# Design review of a minibinder against a Sphingomonas GAF domain protein

This site on a GAF domain-containing protein from Sphingomonas posed a problem of mixed chemistry. A binder had to satisfy the backbone of an exposed strand, cover nonpolar side chains on either side of it, and accommodate the charged residues among them. All structures and effects on binding described here were computational predictions, not measurements.

Target sequence: MAVAASGLIDSHRDPRLMALAKRTRVTLHAQWAGVTVISAESQHVIAASGGMLGIYRRSTSISSYVVNAPDAPFVVLDASKDERLAGSPFVYDGLIRFYAGVAFRDRDGHALGALCITDAEPRDSFSDEEIALLTAFAGEVVA

Starting minibinder, 69 residues: SMLDLVRRKYKLERVVVVSKRELEEAIEEHVDKGYAVLVQRDEDDPNRYYVVFKKPGKTKLYEVKLLPN

In silico complex, binder last:
Amino acid sequence: MAVAASGLIDSHRDPRLMALAKRTRVTLHAQWAGVTVISAESQHVIAASGGMLGIYRRSTSISSYVVNAPDAPFVVLDASKDERLAGSPFVYDGLIRFYAGVAFRDRDGHALGALCITDAEPRDSFSDEEIALLTAFAGEVVA
Amino acid sequence: SMLDLVRRKYKLERVVVVSKRELEEAIEEHVDKGYAVLVQRDEDDPNRYYVVFKKPGKTKLYEVKLLPN
């Protein structure tokens, strides 16, 4: 199935979601924050701060772990030590060491994707307060 | 930023000038071949993009200038 690329280059970026990604990134002191939509076959980064938008297959998506178990945050303090993530091209090349993500849901409660943050360096911790902030921001994605 | 990290780590393959449709087709083809595709618009030039095609251990970085329609 062809994946539509128009949202990556289109001027129809959602400014509210771009601003939300920026607030998330700044508040949680991350190098990158993104709003990702997960389909059966792909991940689509539809808004981001501190870096790039993107599309890639779900099979290599870190955020797939969030939507597969959406009632819990997914936090990886050092992705280089997590064998589940070895298939990620960003983990393999050392561009992502820290990942934290929380599901966002449509108005019917279905998990659509993840609001996530990453760093190229590992973190020593990610506190319950930081998780709560990320969770609150994820609640703003579908407003 | 992620772009800064990628630009420091990987050589620019080349600068290309293409239509929006040609870029969209290239993106879709690479996704179908299993690449992650990352895109960032230049802060100063709305018709310039940085495009990364990435698999484990393989990265292609392009600077893309979109043709006007």
């Amino acid at each position: 199935m062809a994946v539509a690329a128009s949202g990556l280059i289109d001027s129809h970026r959602d400014p509210r979601l771009m601003a939300l990604a920026k607030r998330t990134r700044v508040t949680l002191h991350a190098q990158w924050a993104g709003v990702t939509v997960i389909s059966a076959e792909s991940q689509h980064v539809i808004a981001a701060s501190g870096g790039m938008l993107g599309i890639y297959r779900r099979s290599t998506s870190i955020s797939s772990y969030v939507v597969n178990a959406p009632d819990a945050p997914f936090v990886v303090l050092d992705a280089s030590k997590d064998e589940r993530l070895a298939g990620s091209p960003f983990v393999y090349d050392g561009l992502i060491r820290f990942y934290a993500g929380v599901a966002f849901r449509d108005r019917d409660g279905h998990a659509l994707g993840a609001l996530c943050i990453t760093d190229a360096e590992p973190r020593d911790s990610f506190s319950d307060e930081e998780i709560a902030l990320l969770t609150a921001f994820a609640g703003e994605v579908v407003a | 930023s992620m772009l800064d990290l990628v630009r420091r780590k990987y050589k620019l393959e080349r600068v290309v000038v293409v239509s929006k449709r040609e870029l969209e087709e290239a993106i879709e083809e690479h996704v179908d071949k299993g690449y992650a595709v990352l895109v960032q618009r230049d802060e100063d030039d709305p018709n310039r993009y940085y495009v990364v095609f990435k698999k484990p251990g393989k990265t292609k970085l392009y600077e893309v200038k979109l043709l006007p329609n």

The binder's first strand paired with the backbone of target L53 and I55. Its second helix lay against target A5 and I9, while its first helix, second strand and the following loop faced the region from target P89 to L95. Each mutant was compared with the parent, meaning the best design up to that point.

1. Y49W replaced a second-strand tyrosine that packed against target I9 and hydrogen-bonded to its backbone. The prediction was essentially unchanged, and the parent was kept. Tryptophan retained the packing without the hydrogen bond, which suggested that the tyrosine hydroxyl was dispensable.

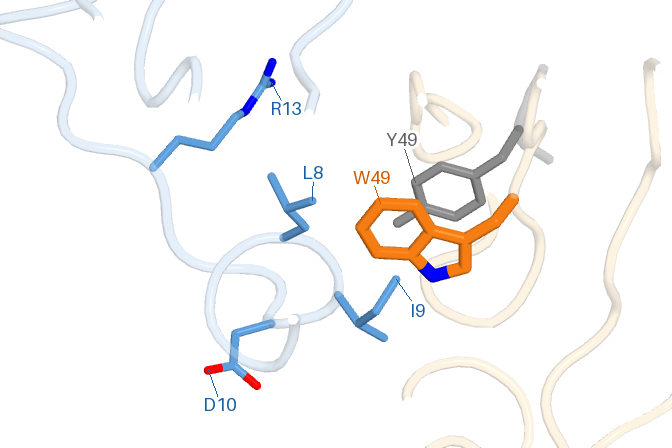
Y49W near target I9, D10 and R13, with the old side chain gray, the new one orange and target residues blue. These views use one predicted model apiece and draw its polar contacts as dashes; the text counts only contacts that most of the models share.

2. P56W changed a loop proline that rested on target P89 and Y92. This mutant came out level with the parent and was not adopted. Tryptophan touched Y92 but not P89, and binder G57 lost its backbone hydrogen bond to target D93, so the larger ring apparently offered no net advantage.

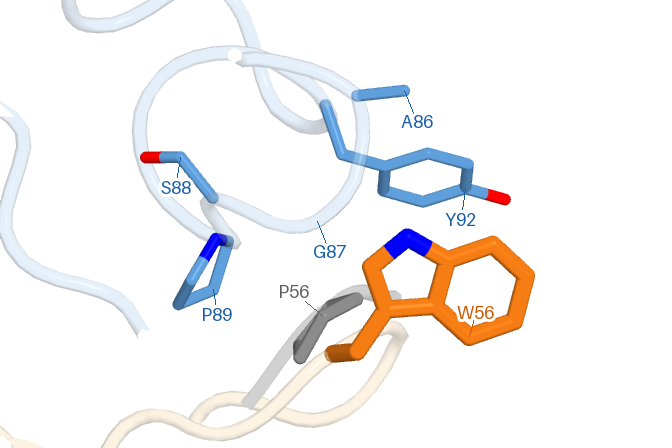
P56W beside target G87, S88, P89 and Y92.

3. I27V/E28K/R41A altered the second helix, where I27 touched target A5 and I9 and E28 touched target V3, and the first strand, where R41 lay near the like-charged target R13. The combination was computed to be unfavorable and was dropped. The binder could not be placed reliably on the target. Any relief of charge repulsion was presumably outweighed, but no single replacement could be blamed.

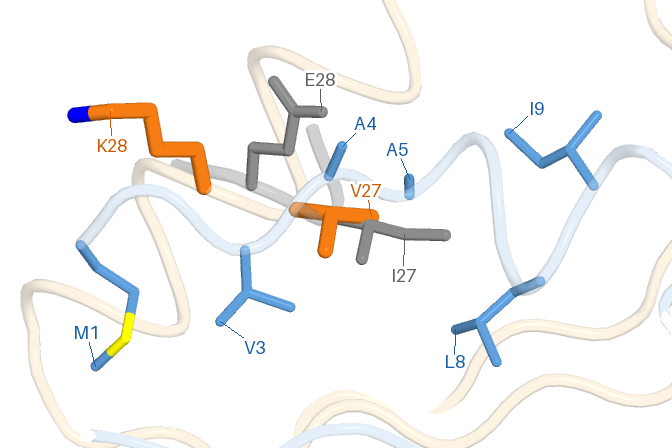
I27V/E28K with target V3, A5, L8 and I9.

4. P56Y put tyrosine in place of the loop proline lying against target P89 and Y92. The modelled interface neither improved nor deteriorated, and the parent stood. Tyrosine reached target G87 and Y92 but left P89, and the hydrogen bond from binder G57 to target D93 was again lost. Gains and losses may have cancelled.

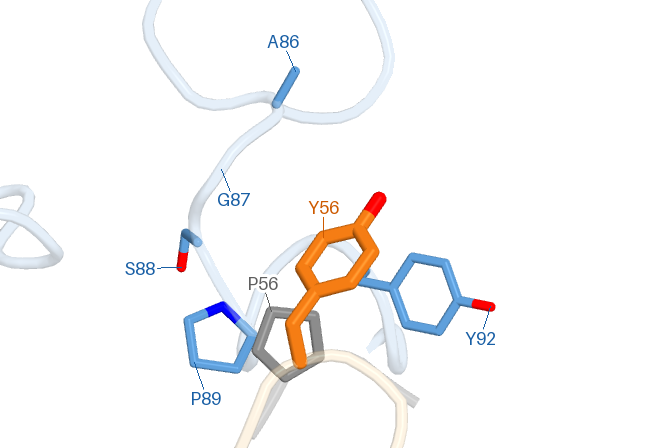
P56Y beside target G87, P89 and Y92.

5. E24V removed a second-helix glutamate that lay against target A5, S6 and I9. It was computed to be neutral and was not retained. Valine touched only S6, suggesting that neither the charge nor the reach of glutamate was essential.

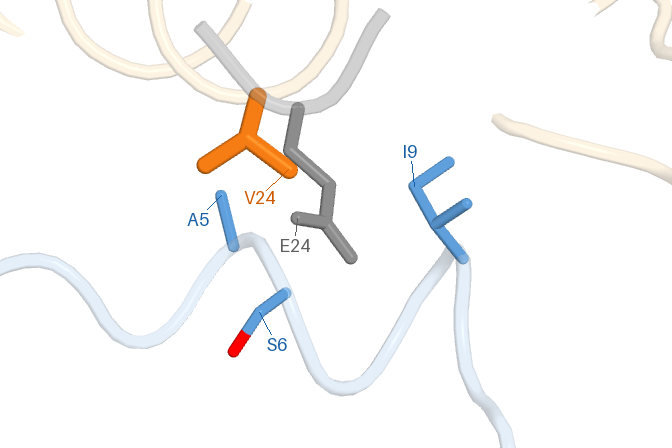
E24V facing target A5, S6 and I9.

6. V39I enlarged a first-strand valine that touched target L8 and shared a backbone hydrogen bond with target L53. The prediction hardly moved, so valine stayed. Isoleucine made the same contacts, and its extra carbon appeared to find nothing new to cover.

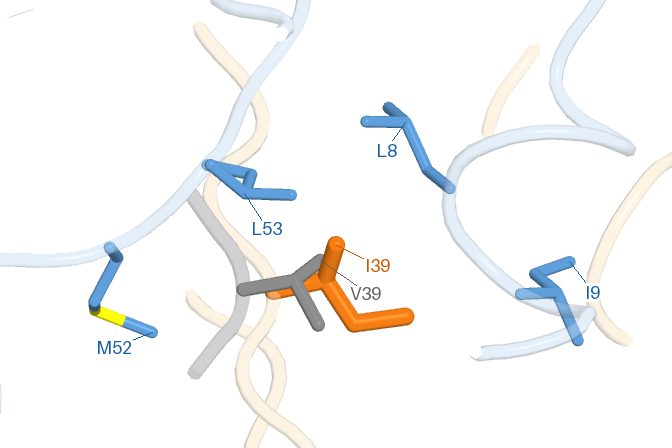
V39I among target L8, I9, M52 and L53.

7. K20I/L23M/E28K changed the second helix. Binder K20 and L23 had both touched target I9, K20 had formed a salt bridge with target D10, and E28 had met target V3. The mutant came out behind in the prediction and was set aside. No dependable bound arrangement emerged. Loss of the salt bridge was one possible cause, and E28K, shared with mutant 3, was another, but neither was tested alone.

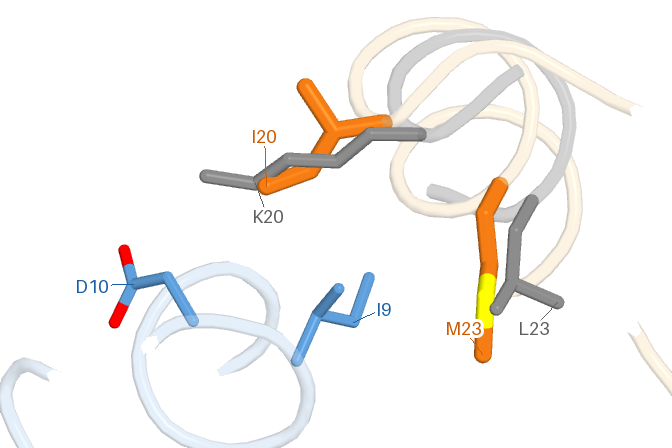
K20I/L23M next to target I9 and D10.

8. V6L/Y49W/P56I combined replacements in the first helix, second strand and loop. Binder V6 had touched target L95, Y49 had packed and hydrogen-bonded at target I9, and P56 had met target P89 and Y92. The modelled interface improved, and this mutant became the parent. Leucine stayed on L95 and tryptophan on I9, while isoleucine spread across target G87, S88, P89 and Y92. The binder's N-terminal contacts also shifted. Broader nonpolar packing was a plausible reason, but the credit could not be divided, and Y49W alone had been neutral.

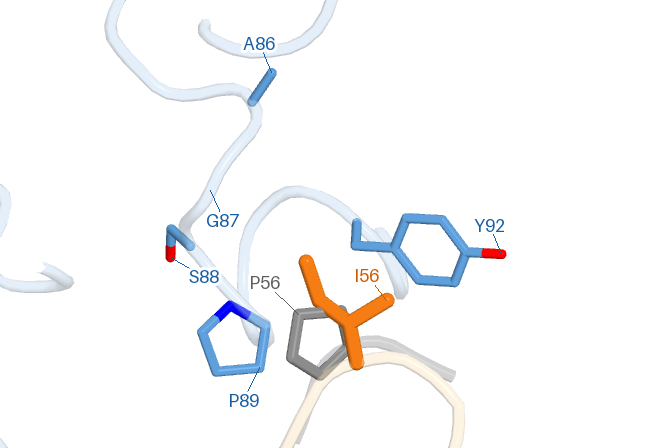
P56I beside target G87, S88, P89 and Y92.

9. V31M/A36I/V37M enlarged residues in the second helix and first strand. Binder V31 had touched target V3 and I55, A36 had touched target Y56 and F90, and V37 had paired with the backbone of target I55. The modelled interface deteriorated sharply, and the parent was retained. Binder M31 traded target V3 for R57, I36 added target P89, and M37 kept its backbone bond while packing against I55. Farther away, binder L5 and L6 lost target L95. Added bulk may have shifted the binder, though the local contacts did not explain so large a decline.

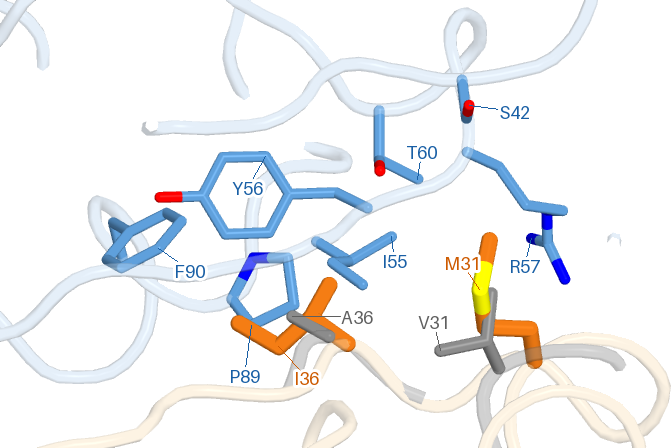
V31M/A36I with target I55, Y56, R57, P89 and F90.

10. V37W replaced the first-strand valine whose backbone hydrogen-bonded to that of target I55. It fell far behind in the prediction and was discarded. The binder's position was too uncertain for contacts to be assigned. A large side chain may have obstructed strand pairing, an inference also compatible with the mutant containing V37M.

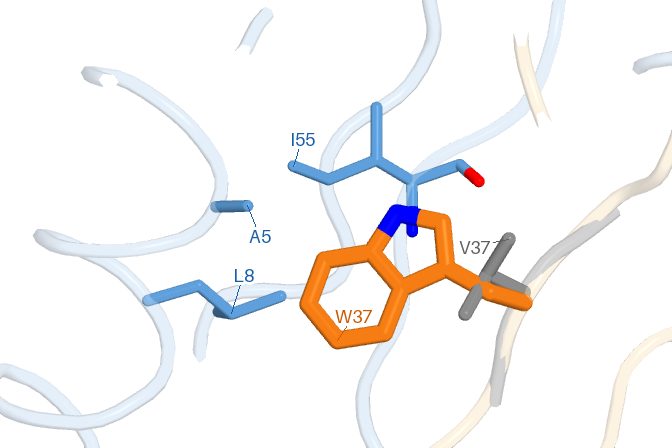
V37W near target A5, L8 and I55.

11. V31F exchanged the second-helix valine that touched target V3 and I55 for phenylalanine. The replacement was computed to be favorable and was carried forward. The new residue lay against target S42, I55, Y56 and R57, and its backbone hydrogen-bonded to R57. The ring probably covered a surface beyond valine's reach. Methionine had been tried here only alongside other replacements, so its own effect remained unknown.

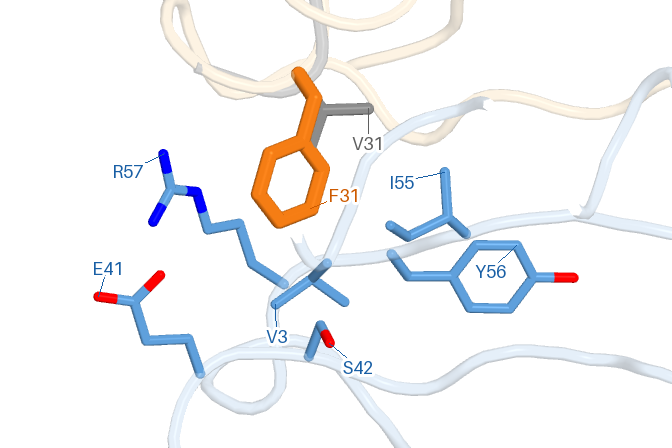
V31F among target V3, S42, I55, Y56 and R57.

12. G57I added a branched side chain to a loop glycine that only grazed target Y92. The prediction indicated that this would hurt, and glycine was kept. Isoleucine found no consistent partner on the target. The contacts offered little explanation, although the loop may have needed a backbone conformation that glycine adopts more easily.

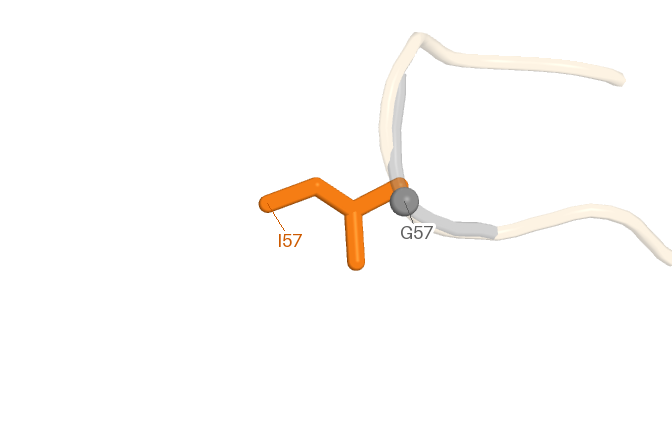
G57I in the binder, with no target residue near enough to be drawn.

13. M2V shortened a first-helix methionine that touched target L95 and made a backbone hydrogen bond with target G50. The mutant tied with the parent in the prediction and was not taken up. Valine gave up those contacts and touched target G51 instead, implying that this end of the helix was tolerant.

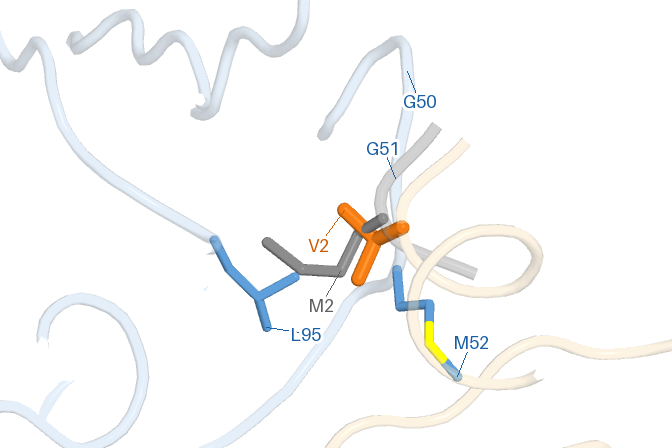
M2V near target G50, G51, M52 and L95.

14. A36Y replaced the first-strand alanine that sat against target Y56 and F90. No appreciable change in binding was predicted, and alanine remained. Tyrosine kept those partners, added target P89 and T60, and hydrogen-bonded to T60. The cost of removing water from the polar groups may have offset the added contacts. Size alone was evidently no obstacle here.

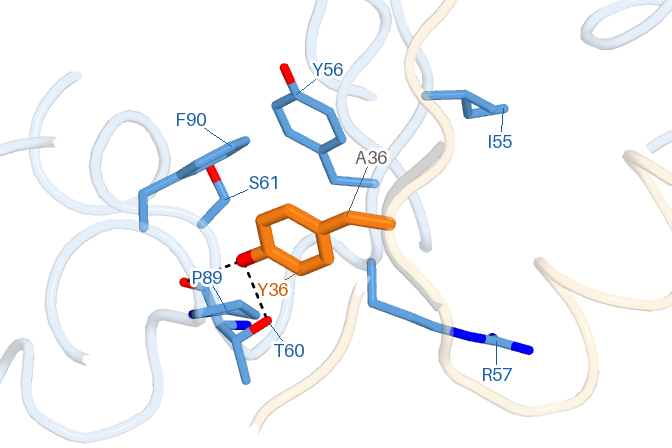
A36Y with target Y56, T60, P89 and F90.

15. V39F changed the first-strand valine that now touched target L8 and L53 and paired with the L53 backbone. The modelled interface held steady, leaving the parent in place. Phenylalanine preserved the pairing and also reached target I9 and G54. Together with V39I, this suggested that valine already supplied the useful packing.

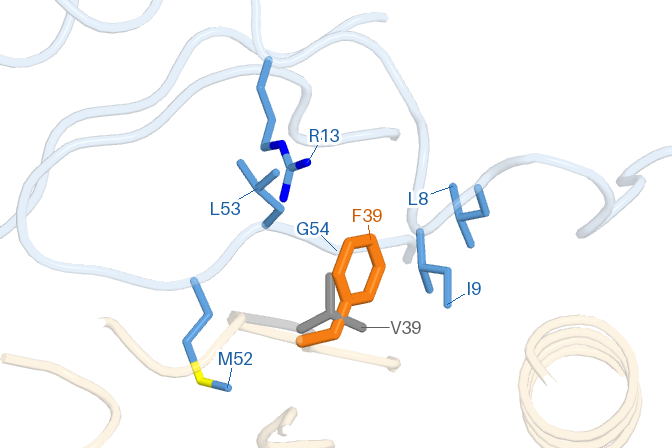
V39F among target L8, I9, L53 and G54.

16. K54L replaced a second-strand lysine that lay across target P89, F90, D93 and L95 and formed a salt bridge with D93. This mutant came out ahead in the prediction and became the parent. Leucine kept the same neighbors without the salt bridge, while binder T59 gained a hydrogen bond to D93 and binder F31 lost its backbone bond to target R57. The largely nonpolar patch probably suited leucine better than a partly buried charge.

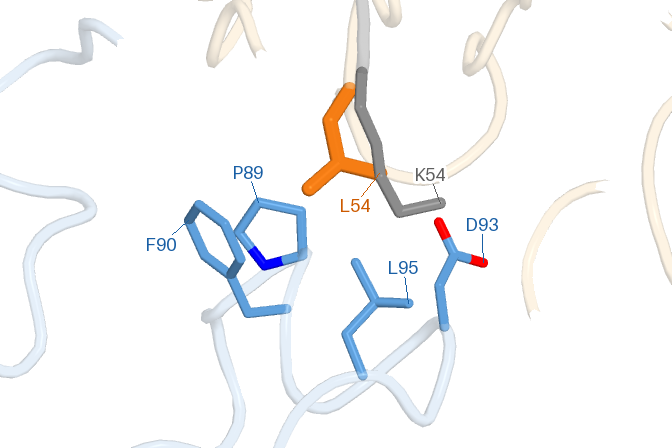
K54L against target P89, F90, D93 and L95.

17. E28D shortened the second-helix glutamate that now rested on target A5. It was expected neither to help nor to hurt, and was not adopted. Aspartate kept the negative charge and hydrogen-bonded to the A5 backbone, apparently an even exchange for the packing.

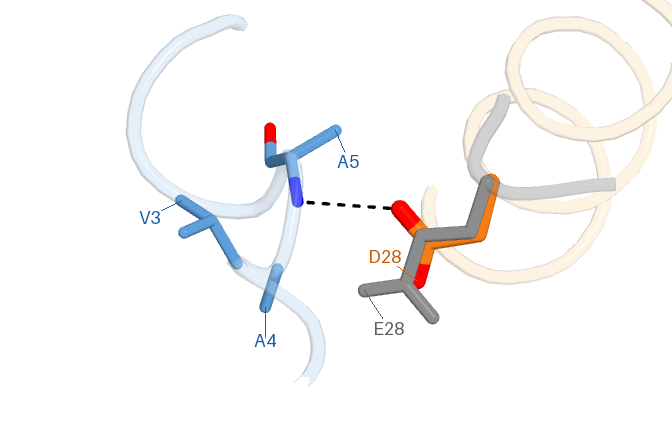
E28D beside target V3, A4 and A5.

The best design overall was mutant 16, which carried V6L/V31F/Y49W/K54L/P56I. It came out far ahead of the start in the prediction, and its interface was modelled with confidence.

Final sequence: SMLDLLRRKYKLERVVVVSKRELEEAIEEHFDKGYAVLVQRDEDDPNRWYVVFLKIGKTKLYEVKLLPN

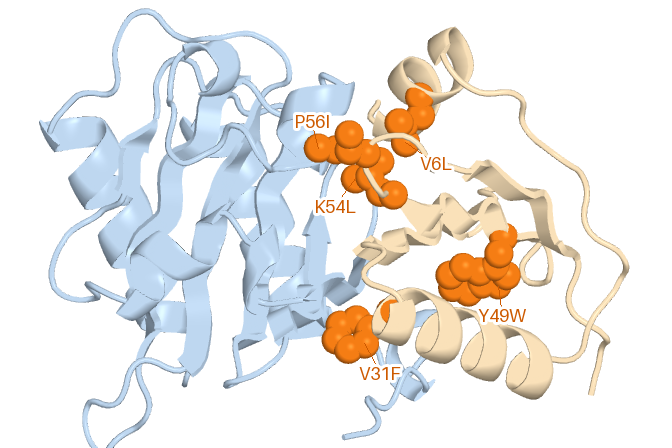
The whole final complex, with the target pale blue, the binder pale orange and side chains that differ from the start as orange spheres.

The predictions favored a paired strand flanked by nonpolar packing. Binder V37 and V39 supplied the backbone bonds to target I55 and L53, with binder L38 covering target M52 and F90. The clearest side-chain preferences were phenylalanine at binder position 31, against target I55, Y56 and R57, and leucine at 54, against target P89, F90 and L95. Leucine at 6, tryptophan at 49 and isoleucine at 56 were favored as a group. The preferred design also kept binder L23 and I27 on target I9 and gave the target's acids polar partners, with binder K20 at D10 and binder K9, Y10 and T59 at D93.

Larger side chains at binder positions 36 and 39, or aromatic rings at 56, brought no predicted benefit. The predictions argued most clearly against tryptophan at 37 and isoleucine at 57, making valine and glycine the safer choices there. They also disfavored enlarging 31, 36 and 37 together, as well as the combinations that put lysine at 28 while altering the second helix's contacts with target I9.